# Changes at the interface between a nanobody and a UPF0033 domain-containing protein

## The surface and the starting design

The nanobody covers a mostly helical face of its target, together with a short loop that leads into one of the helices. Greasy side chains on this face lie among acidic and basic ones, so a binder has to satisfy both. The target is a UPF0033 domain-containing protein from the Terrabacteria group. Every structure here, and every effect on binding, was computed by a structure prediction model; nothing was measured.

Target: MQIVDARGLSCPEPAMMAYDALEEFPNEPVKILVSNATSKVNVSEVARRKRREVTVERDGDDFVIIVQ

Starting nanobody: QVQLQESGGGLVQAGGSLRLSCAASGNIDEYTFFGWYRQAPGKEREFVAGIFRGSTSYADSVKGRFTISRDNAKNTVYLQMNSLKPEDTAVYYCAALALARAKLYWGQGTQVTVSS

Predicted starting complex, target first:
């Protein structure tokens, strides 16, 4: 599983990082870490528009987005 | 469906300043993220700065020296680059992520050369 750590980064950087990772790993699970709800929504939308399955979990105040 | 045209690059001495512009046209909606990337010879393209509405983000290497801004009426994004260093020498690309389409658009790039 590929891991993208975008915690502490502000919009729009986490979404752009997510886009790049999903282009590089189109057929592998990707875990994306973000620190705010805005990034969680944006990253999830990138993944869904790329037709990937998205699961979101919390880790304290952070969000873990699993893209399959 | 999104076209990006950069301008403002050139040759400048270390410590100097440049302002890059990126004119955007086409299907620009409220969920379009803009950013600047750069690529030095022999290196991978790297993120420099991004903007969405009032939210901005910067690579650590440029914080405090570069400022990204946007004129929404003109659909133009700017990168003000101050205190330039030779390490900032690269081709600078404007990028637009159309979130609703999950599509990243690129300009053709503008060369910035910083001499010592």
């Amino acid at each position: 599983m590929q891991i993208v750590d975008a915690r502490g980064l502000s919009c729009p950087e986490p979404a752009m990082m997510a886009y790049d990772a999903l282009e590089e790993f189109p057929n592998e699970p990707v875990k994306i870490l973000v620190s705010n709800a805005t990034s969680k929504v944006n990253v999830s939308e990138v993944a869904r528009r790329k037709r990937r399955e998205v699961t979101v979990e919390r880790d304290g105040d952070d969000f873990v987005i699993i893209v399959q | 469906q999104v076209q990006l045209q950069e301008s403002g690059g050139g040759l400048v001495q270390a410590g100097g300043s440049l302002r890059l512009s990126c004119a955007a046209s086409g299907n620009i909606d409220e969920y379009t993220f803009f950013g600047w990337y750069r690529q030095a010879p022999g290196k991978e393209r790297e993120f420099v700065a991004g903007i969405f509405r009032g939210s901005t983000s910067y690579a650590d290497s440029v914080k405090g020296r570069f400022t990204i801004s946007r004129d929404n009426a003109k659909n133009t994004v700017y990168l003000q680059m101050n205190s330039l260093k030779p390490e900032d020498t690269a081709v600078y690309y404007c990028a637009a992520l159309a979130l609703a389409r999950a599509k990243l658009y690129w300009g053709q790039g503008t060369q910035v050369t910083v001499s010592s």

Residues are numbered sequentially along each chain as shown, not by an antibody scheme.

In the starting model, CDR2 of the binder lay over the target's loop. F52 packed against C11 and P12, the S55 side chain hydrogen-bonded to the backbone of C11, and S57 touched S10 and hydrogen-bonded to E13. From CDR1, F33 rested on P12, A15 and N42 of the target. The framework residues Y37 and F47 met M16 and E13. CDR3 covered the helices: L97 on A15, M16 and Y19, L99 on E45 and V46, A102 on R49, and L104 on Y19, while the backbone of A100 hydrogen-bonded to R49.

Each round below tested one or two changes against the incumbent, the best design up to that point.

## Round 1: L104K

L104K, near the end of CDR3, made predicted binding much stronger and became the incumbent. L104 had only packed against the target's Y19. K104 kept that contact, added a backbone hydrogen bond to Y19, and formed a salt bridge with D20. The likely reason is charge: lysine can pair with the acid beside the tyrosine, and leucine cannot. L97 lost its contact with A15, at no visible cost.

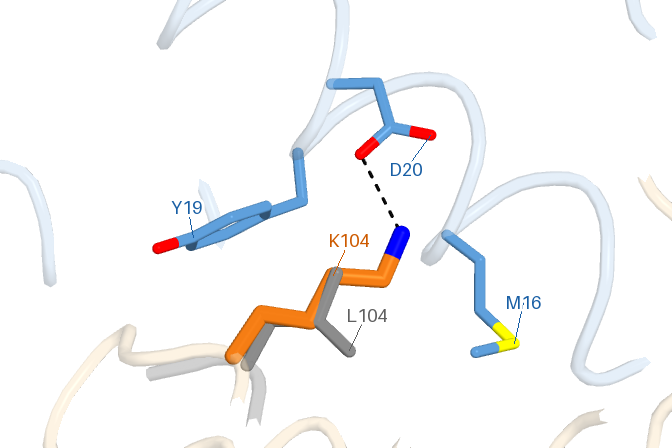
Close-up of L104K, with the old side chain in gray, the new one in orange and target residues M16, Y19 and D20 in blue. Throughout, dashed lines are the polar contacts of just the one model drawn; a bond that most other predictions lack is treated as absent in the text.

## Round 2: Y31D

Y31D, in CDR1, left predicted binding essentially unchanged, and the incumbent stayed. Neither Y31 nor D31 held a steady contact with the target, which fits the flat result. Small shifts appeared elsewhere. The S55 side chain lost its hydrogen bond to the C11 backbone while that of S57 gained one to the S10 backbone, and the backbone bond from A100 to R49 disappeared.

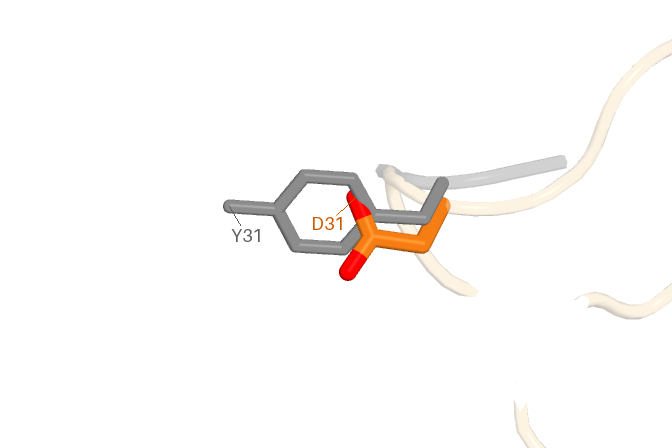
Close-up of Y31D, with no target residue close enough to be drawn.

## Round 3: L99W

The calculation strongly disfavored L99W, in the middle of CDR3, and the change was dropped. L99 sat on E45 and V46 of the target, and W99 touched the same residues, so the contacts alone do not account for the drop. The S55 bond to the C11 backbone was lost again, but Y31D had lost it without penalty. The size of tryptophan is a plausible cause, since its large ring system may not fit where leucine did.

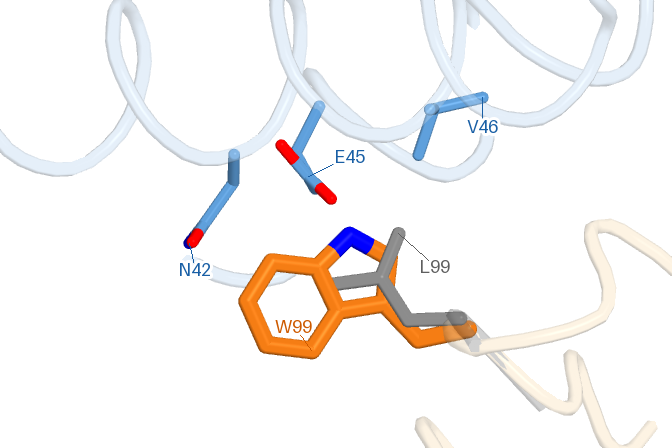
Close-up of L99W, with target residues N42, E45 and V46.

## Round 4: K103M + K104H

K103M and K104H, neighbors in CDR3, together reduced predicted binding severely, and the incumbent was kept. K103 had made only slight contact with the target's Y19, whereas K104 held Y19 and the salt bridge to D20. With both changed, the model no longer settled on a reliable arrangement, so there are no new contacts to read. Histidine is mostly uncharged at neutral pH, and a weakened pairing with D20 may have contributed. The pair does not show which change did the harm.

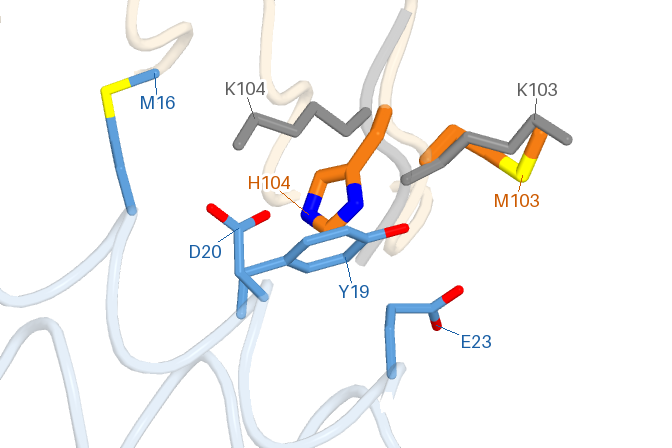
Close-up of K103M + K104H, laid onto the earlier design's pose, with target residues M16, Y19, D20 and E23.

## Round 5: L97F + A102G

For L97F and A102G, both in CDR3, the predicted effect was strongly negative, and neither was carried forward. L97 had packed on M16 and Y19 of the target, and A102 on R49. The model gave no dependable placement for the variant. Phenylalanine is bulkier than leucine and may have crowded the helix, but glycine also removes a side chain that touched R49, and the two effects cannot be separated.

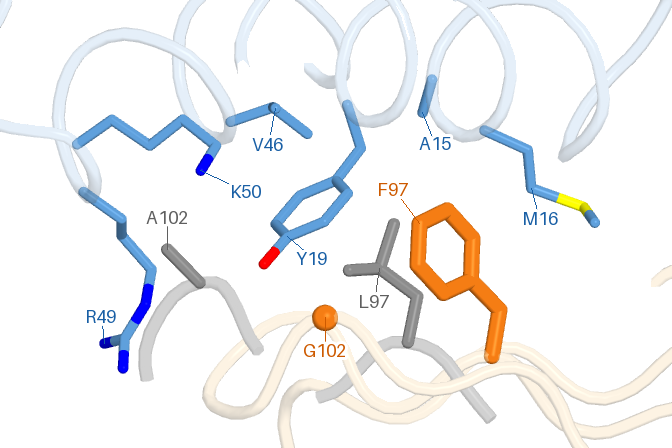
Close-up of L97F + A102G, with target residues A15, M16, Y19, V46, R49 and K50.

## Round 6: A102L + K103Q

A102L and K103Q, again in CDR3, made predicted binding far weaker, so the incumbent stood. This time the pose was readable. A102 had touched only R49, while L102 reached Y19, V46, R49 and K50 of the target. Q103 still brushed Y19, much as K103 had. Meanwhile K104 lost its backbone hydrogen bond to Y19. Broader contact therefore did not bring a better prediction. One possible reason is that a greasy leucine is a poor match for the charged ends of R49 and K50, though the pairing leaves the blame unassigned.

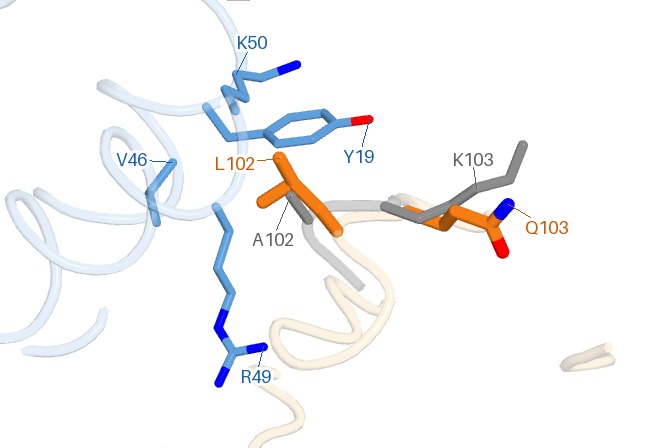
Close-up of A102L + K103Q, with target residues Y19, V46, R49 and K50.

## Round 7: K103A

K103A, tested alone, left predicted binding about the same, and the incumbent remained. K103 had only grazed the target's Y19, and A103 did likewise. The lysine's charge and length therefore seem to matter little here. That makes it less likely, though not excluded, that losing K103 was what hurt the earlier pairs.

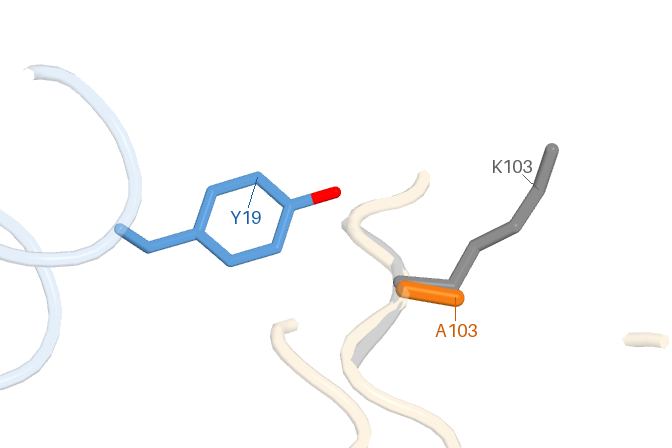
Close-up of K103A, with target residue Y19.

## Round 8: A100V + A102D

With A100V and A102D, in CDR3, predicted binding improved clearly, and the pair became the incumbent. A100 had offered R49 a backbone hydrogen bond; V100 instead packed its side chain on R49. D102 touched R49 and K50 and formed a salt bridge with K50, although it also sat near the like-charged E23. An acid facing this basic patch is a reasonable explanation, but the changes were never tested apart. CDR1 engaged more fully as well: Y31 hydrogen-bonded to N42 and packed on E45, and F33 reached M16.

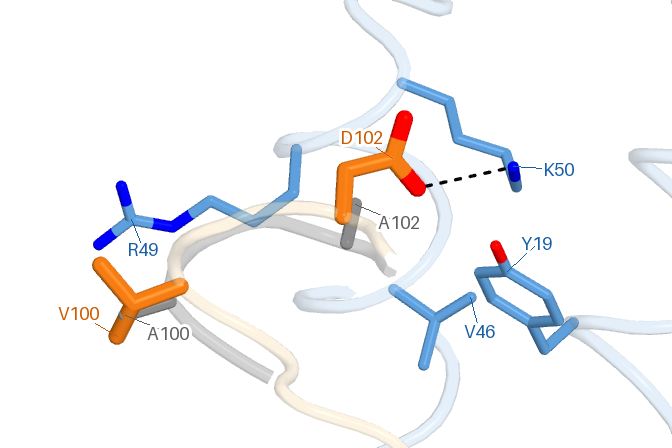
Close-up of A100V + A102D, with target residues Y19, V46, R49 and K50.

## Round 9: F52K + T56I

F52K and T56I, both in CDR2, reduced predicted binding, and the incumbent was retained. K52 still lay on C11 and P12 of the target, as F52 had. T56 had made only faint contact with the loop, whereas I56 formed a backbone-to-backbone hydrogen bond with C11. Against that gain, Y31 lost its contacts with N42 and E45, and F33 lost M16. This pair alone cannot say which change was responsible.

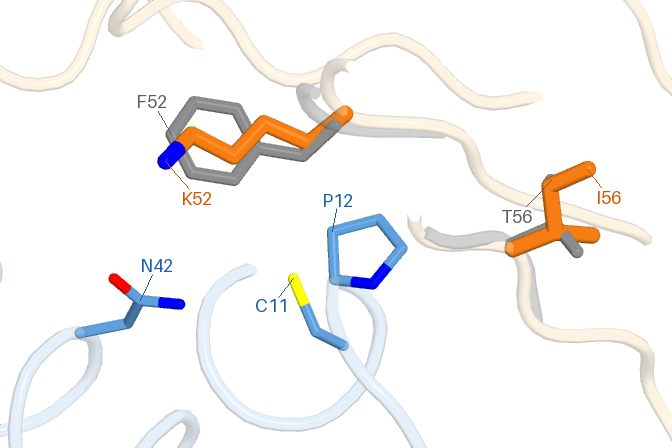
Close-up of F52K + T56I, with target residues C11, P12 and N42.

## Round 10: F52K

F52K on its own was also disfavored by the calculation, and the incumbent held. The lysine is thus enough to lower the prediction without T56I. K52 again touched C11 and P12, and Y31 again let go of N42 and E45, although the S57 side chain gained a hydrogen bond to the S10 backbone. A charged side chain probably suits the apolar surface of P12 less well than phenylalanine does.

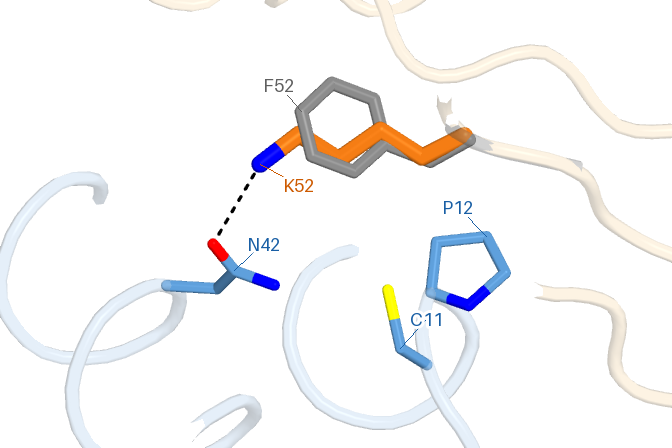
Close-up of F52K, with target residues C11, P12 and N42.

## Round 11: E30S + L99I

E30S, in CDR1, and L99I, in CDR3, gave stronger predicted binding, and together they became the incumbent. Neither E30 nor S30 had a steady contact with the target. I99 packed on E45 and V46, just as L99 had. The contacts do not explain the gain, and the credit cannot be divided between the changes.

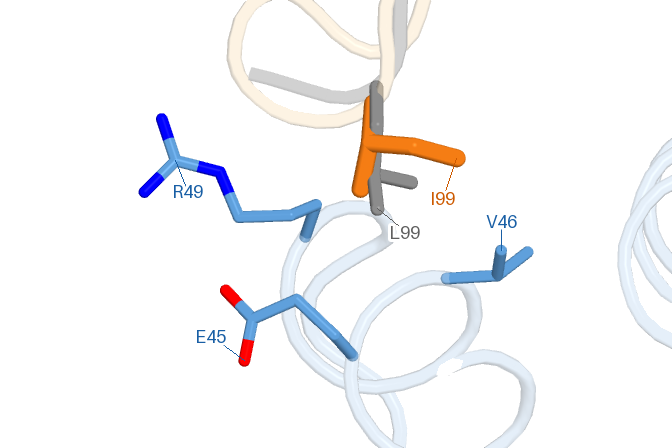
Close-up of L99I, from the pair E30S + L99I, with target residues E45, V46 and R49.

## Round 12: D102S + K104G

D102S and K104G, in CDR3, caused a large loss of predicted binding, and the incumbent was unchanged. D102 had paired with the target's K50, and K104 with D20, while also contacting Y19. Serine and glycine carry no charge, so both salt bridges became impossible, which may be why the model found no trustworthy pose. How much each change contributed is unknown.

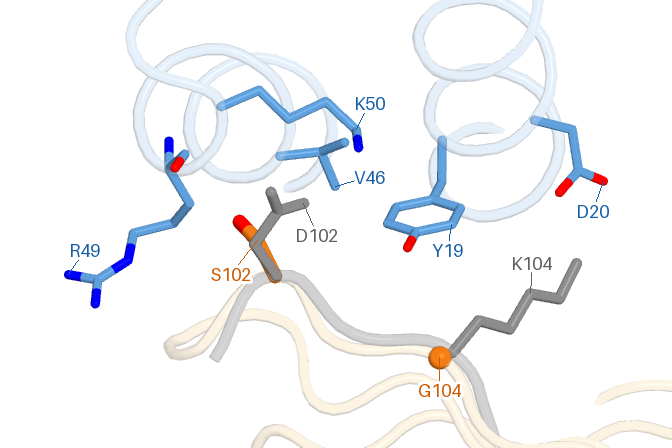
Close-up of D102S + K104G, laid onto the earlier design's pose, with target residues Y19, D20, V46, R49 and K50.

## Round 13: S57F

S57F, at the end of CDR2, made predicted binding much weaker, and it was not kept. S57 had touched S10 and hydrogen-bonded to E13 of the target. F57 packed on C11 instead, and both earlier contacts were gone. The disturbance spread: F33 lost A15, M16 and N42, which new contacts from F47 to P12 and from L97 to A15 did not offset in the prediction. Phenylalanine is larger than serine and its side chain cannot hydrogen-bond to E13, a likely source of the trouble.

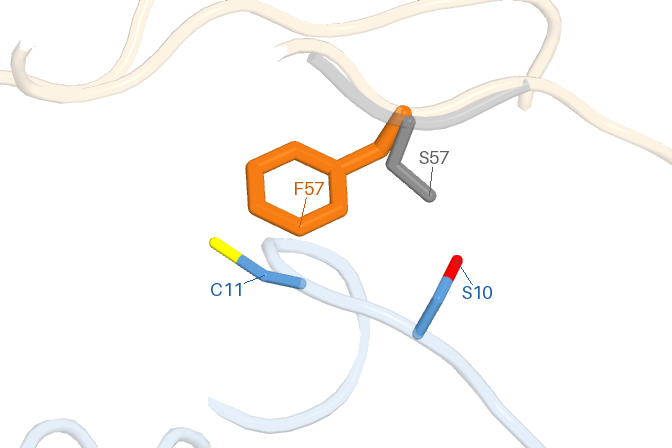
Close-up of S57F, with the old binder laid onto the new pose and target residues S10 and C11.

## Round 14: I51H + V100P

I51H, in CDR2, and V100P, in CDR3, together had a strongly negative predicted effect, and the incumbent stayed in place. I51 had barely met the target's P12, while V100 packed on R49 and hydrogen-bonded to it through its backbone. No reliable pose emerged for the variant. Proline restricts the backbone, which could upset a loop that relies on a backbone contact, but I51H may have played a part.

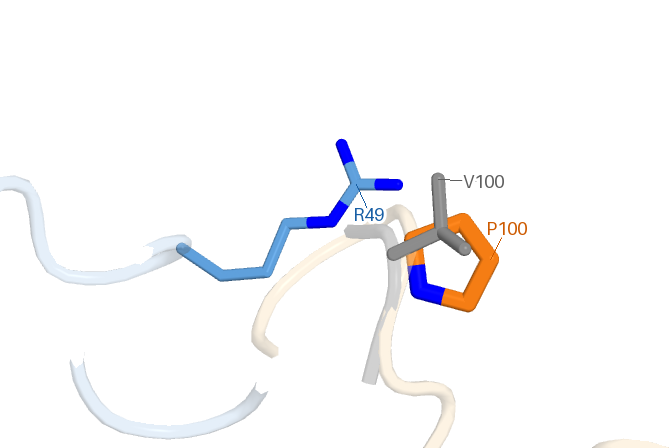
Close-up of V100P, from the pair I51H + V100P, with target residue R49.

## Round 15: S55D + L97F

S55D, in CDR2, and L97F, in CDR3, reduced predicted binding heavily, and the incumbent was kept. S55 had packed on C11 of the target, and L97 on M16 and Y19. Once more the model could not place the variant with confidence. L97F had also failed in the prediction alongside A102G, which raises suspicion about its extra bulk, but it was never tried alone.

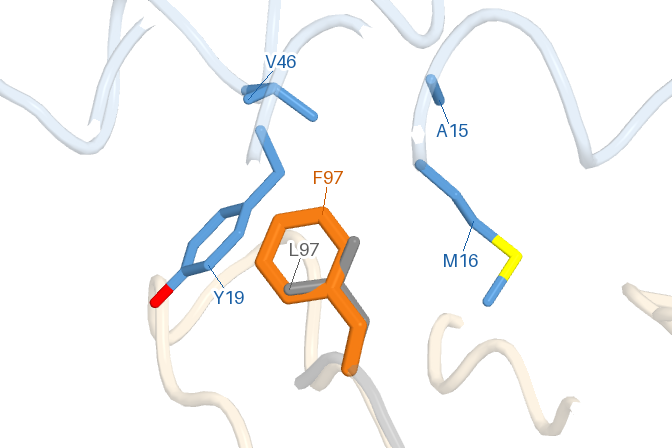
Close-up of L97F, from the pair S55D + L97F, laid onto the earlier design's pose, with target residues A15, M16, Y19 and V46.

## Round 16: Y31R + F52A

Y31R, in CDR1, and F52A, in CDR2, left predicted binding about unchanged, so the incumbent was not replaced. Y31 had hydrogen-bonded to N42 and packed on E45; R31 formed a salt bridge with E45 instead. A52 kept P12 but lost C11, while the S55 side chain regained its bond to the C11 backbone and F33 lost M16. The new charge pair may have offset the lost packing, though the pair cannot confirm it.

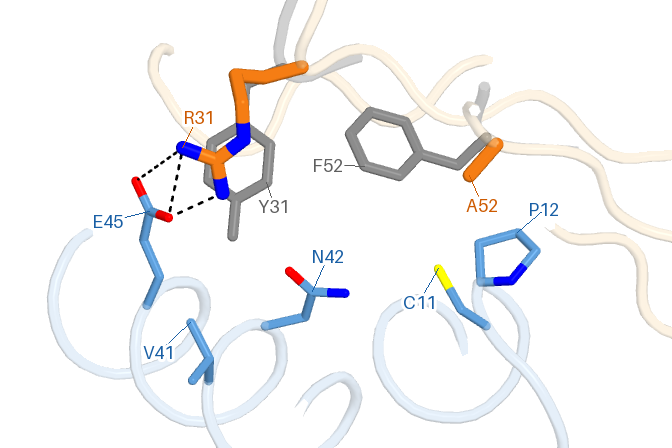
Close-up of Y31R + F52A, with target residues C11, P12, V41, N42 and E45.

## The best design

The best design overall was the incumbent set by E30S + L99I. It carries L104K, A100V, A102D, E30S and L99I, and its predicted binding is far stronger than that of the starting nanobody.

Final nanobody: QVQLQESGGGLVQAGGSLRLSCAASGNIDSYTFFGWYRQAPGKEREFVAGIFRGSTSYADSVKGRFTISRDNAKNTVYLQMNSLKPEDTAVYYCAALAIVRDKKYWGQGTQVTVSS

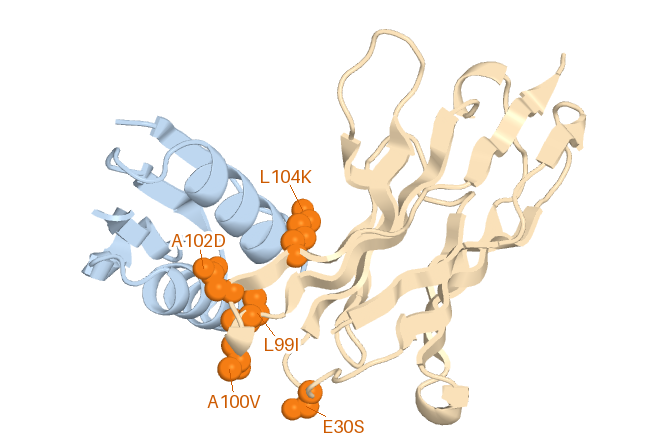
The whole final complex, with the target in pale blue, the binder in pale orange and the side chains that differ from the start as orange spheres.

## What this target wants from a binder

The predictions favor a CDR3 that combines greasy contacts with well-placed charges. The clearest single lesson is at position 104, where a lysine that reaches D20 while resting on Y19 was strongly preferred to leucine. Histidine and glycine there coincided with large losses, though always beside another change. At position 102, the predictions favor an acid facing K50 and R49. Its support comes from pairs only: aspartate arrived with A100V, and glycine, leucine and serine each fell in company.

Position 99 wants a mid-sized aliphatic side chain over E45 and V46. Leucine and isoleucine both served, while tryptophan alone was heavily penalized. Leucine at 97, on M16 and Y19, is best left in place, since phenylalanine failed in both of its pairs. Position 100 accepted valine beside R49, and proline there is a risk. Position 103 needs nothing special, as alanine matched lysine.

Against the loop at S10 to P12, CDR2 should stay compact and largely uncharged. Serine at 57, near S10 and E13, should not give way to a bulky ring. At 52, phenylalanine is a sound choice and lysine is disfavored; alanine was tolerated, but only alongside Y31R. Aspartate at 55 is doubtful, having been seen only with L97F.

In CDR1, position 31 is forgiving. Tyrosine can engage N42 and E45, and arginine may pair with E45, but neither replacement tried there improved the prediction. F33 touches P12, A15, M16 and N42 in the final model and was never varied, so its importance is inferred from contacts alone.

More contact is not a goal in itself: L102 touched more of the target than A102, yet its pair scored far worse. What the predictions reward here is matched charge at D20 and K50, moderate greasy side chains between them, and small polar ones where CDR2 meets the loop.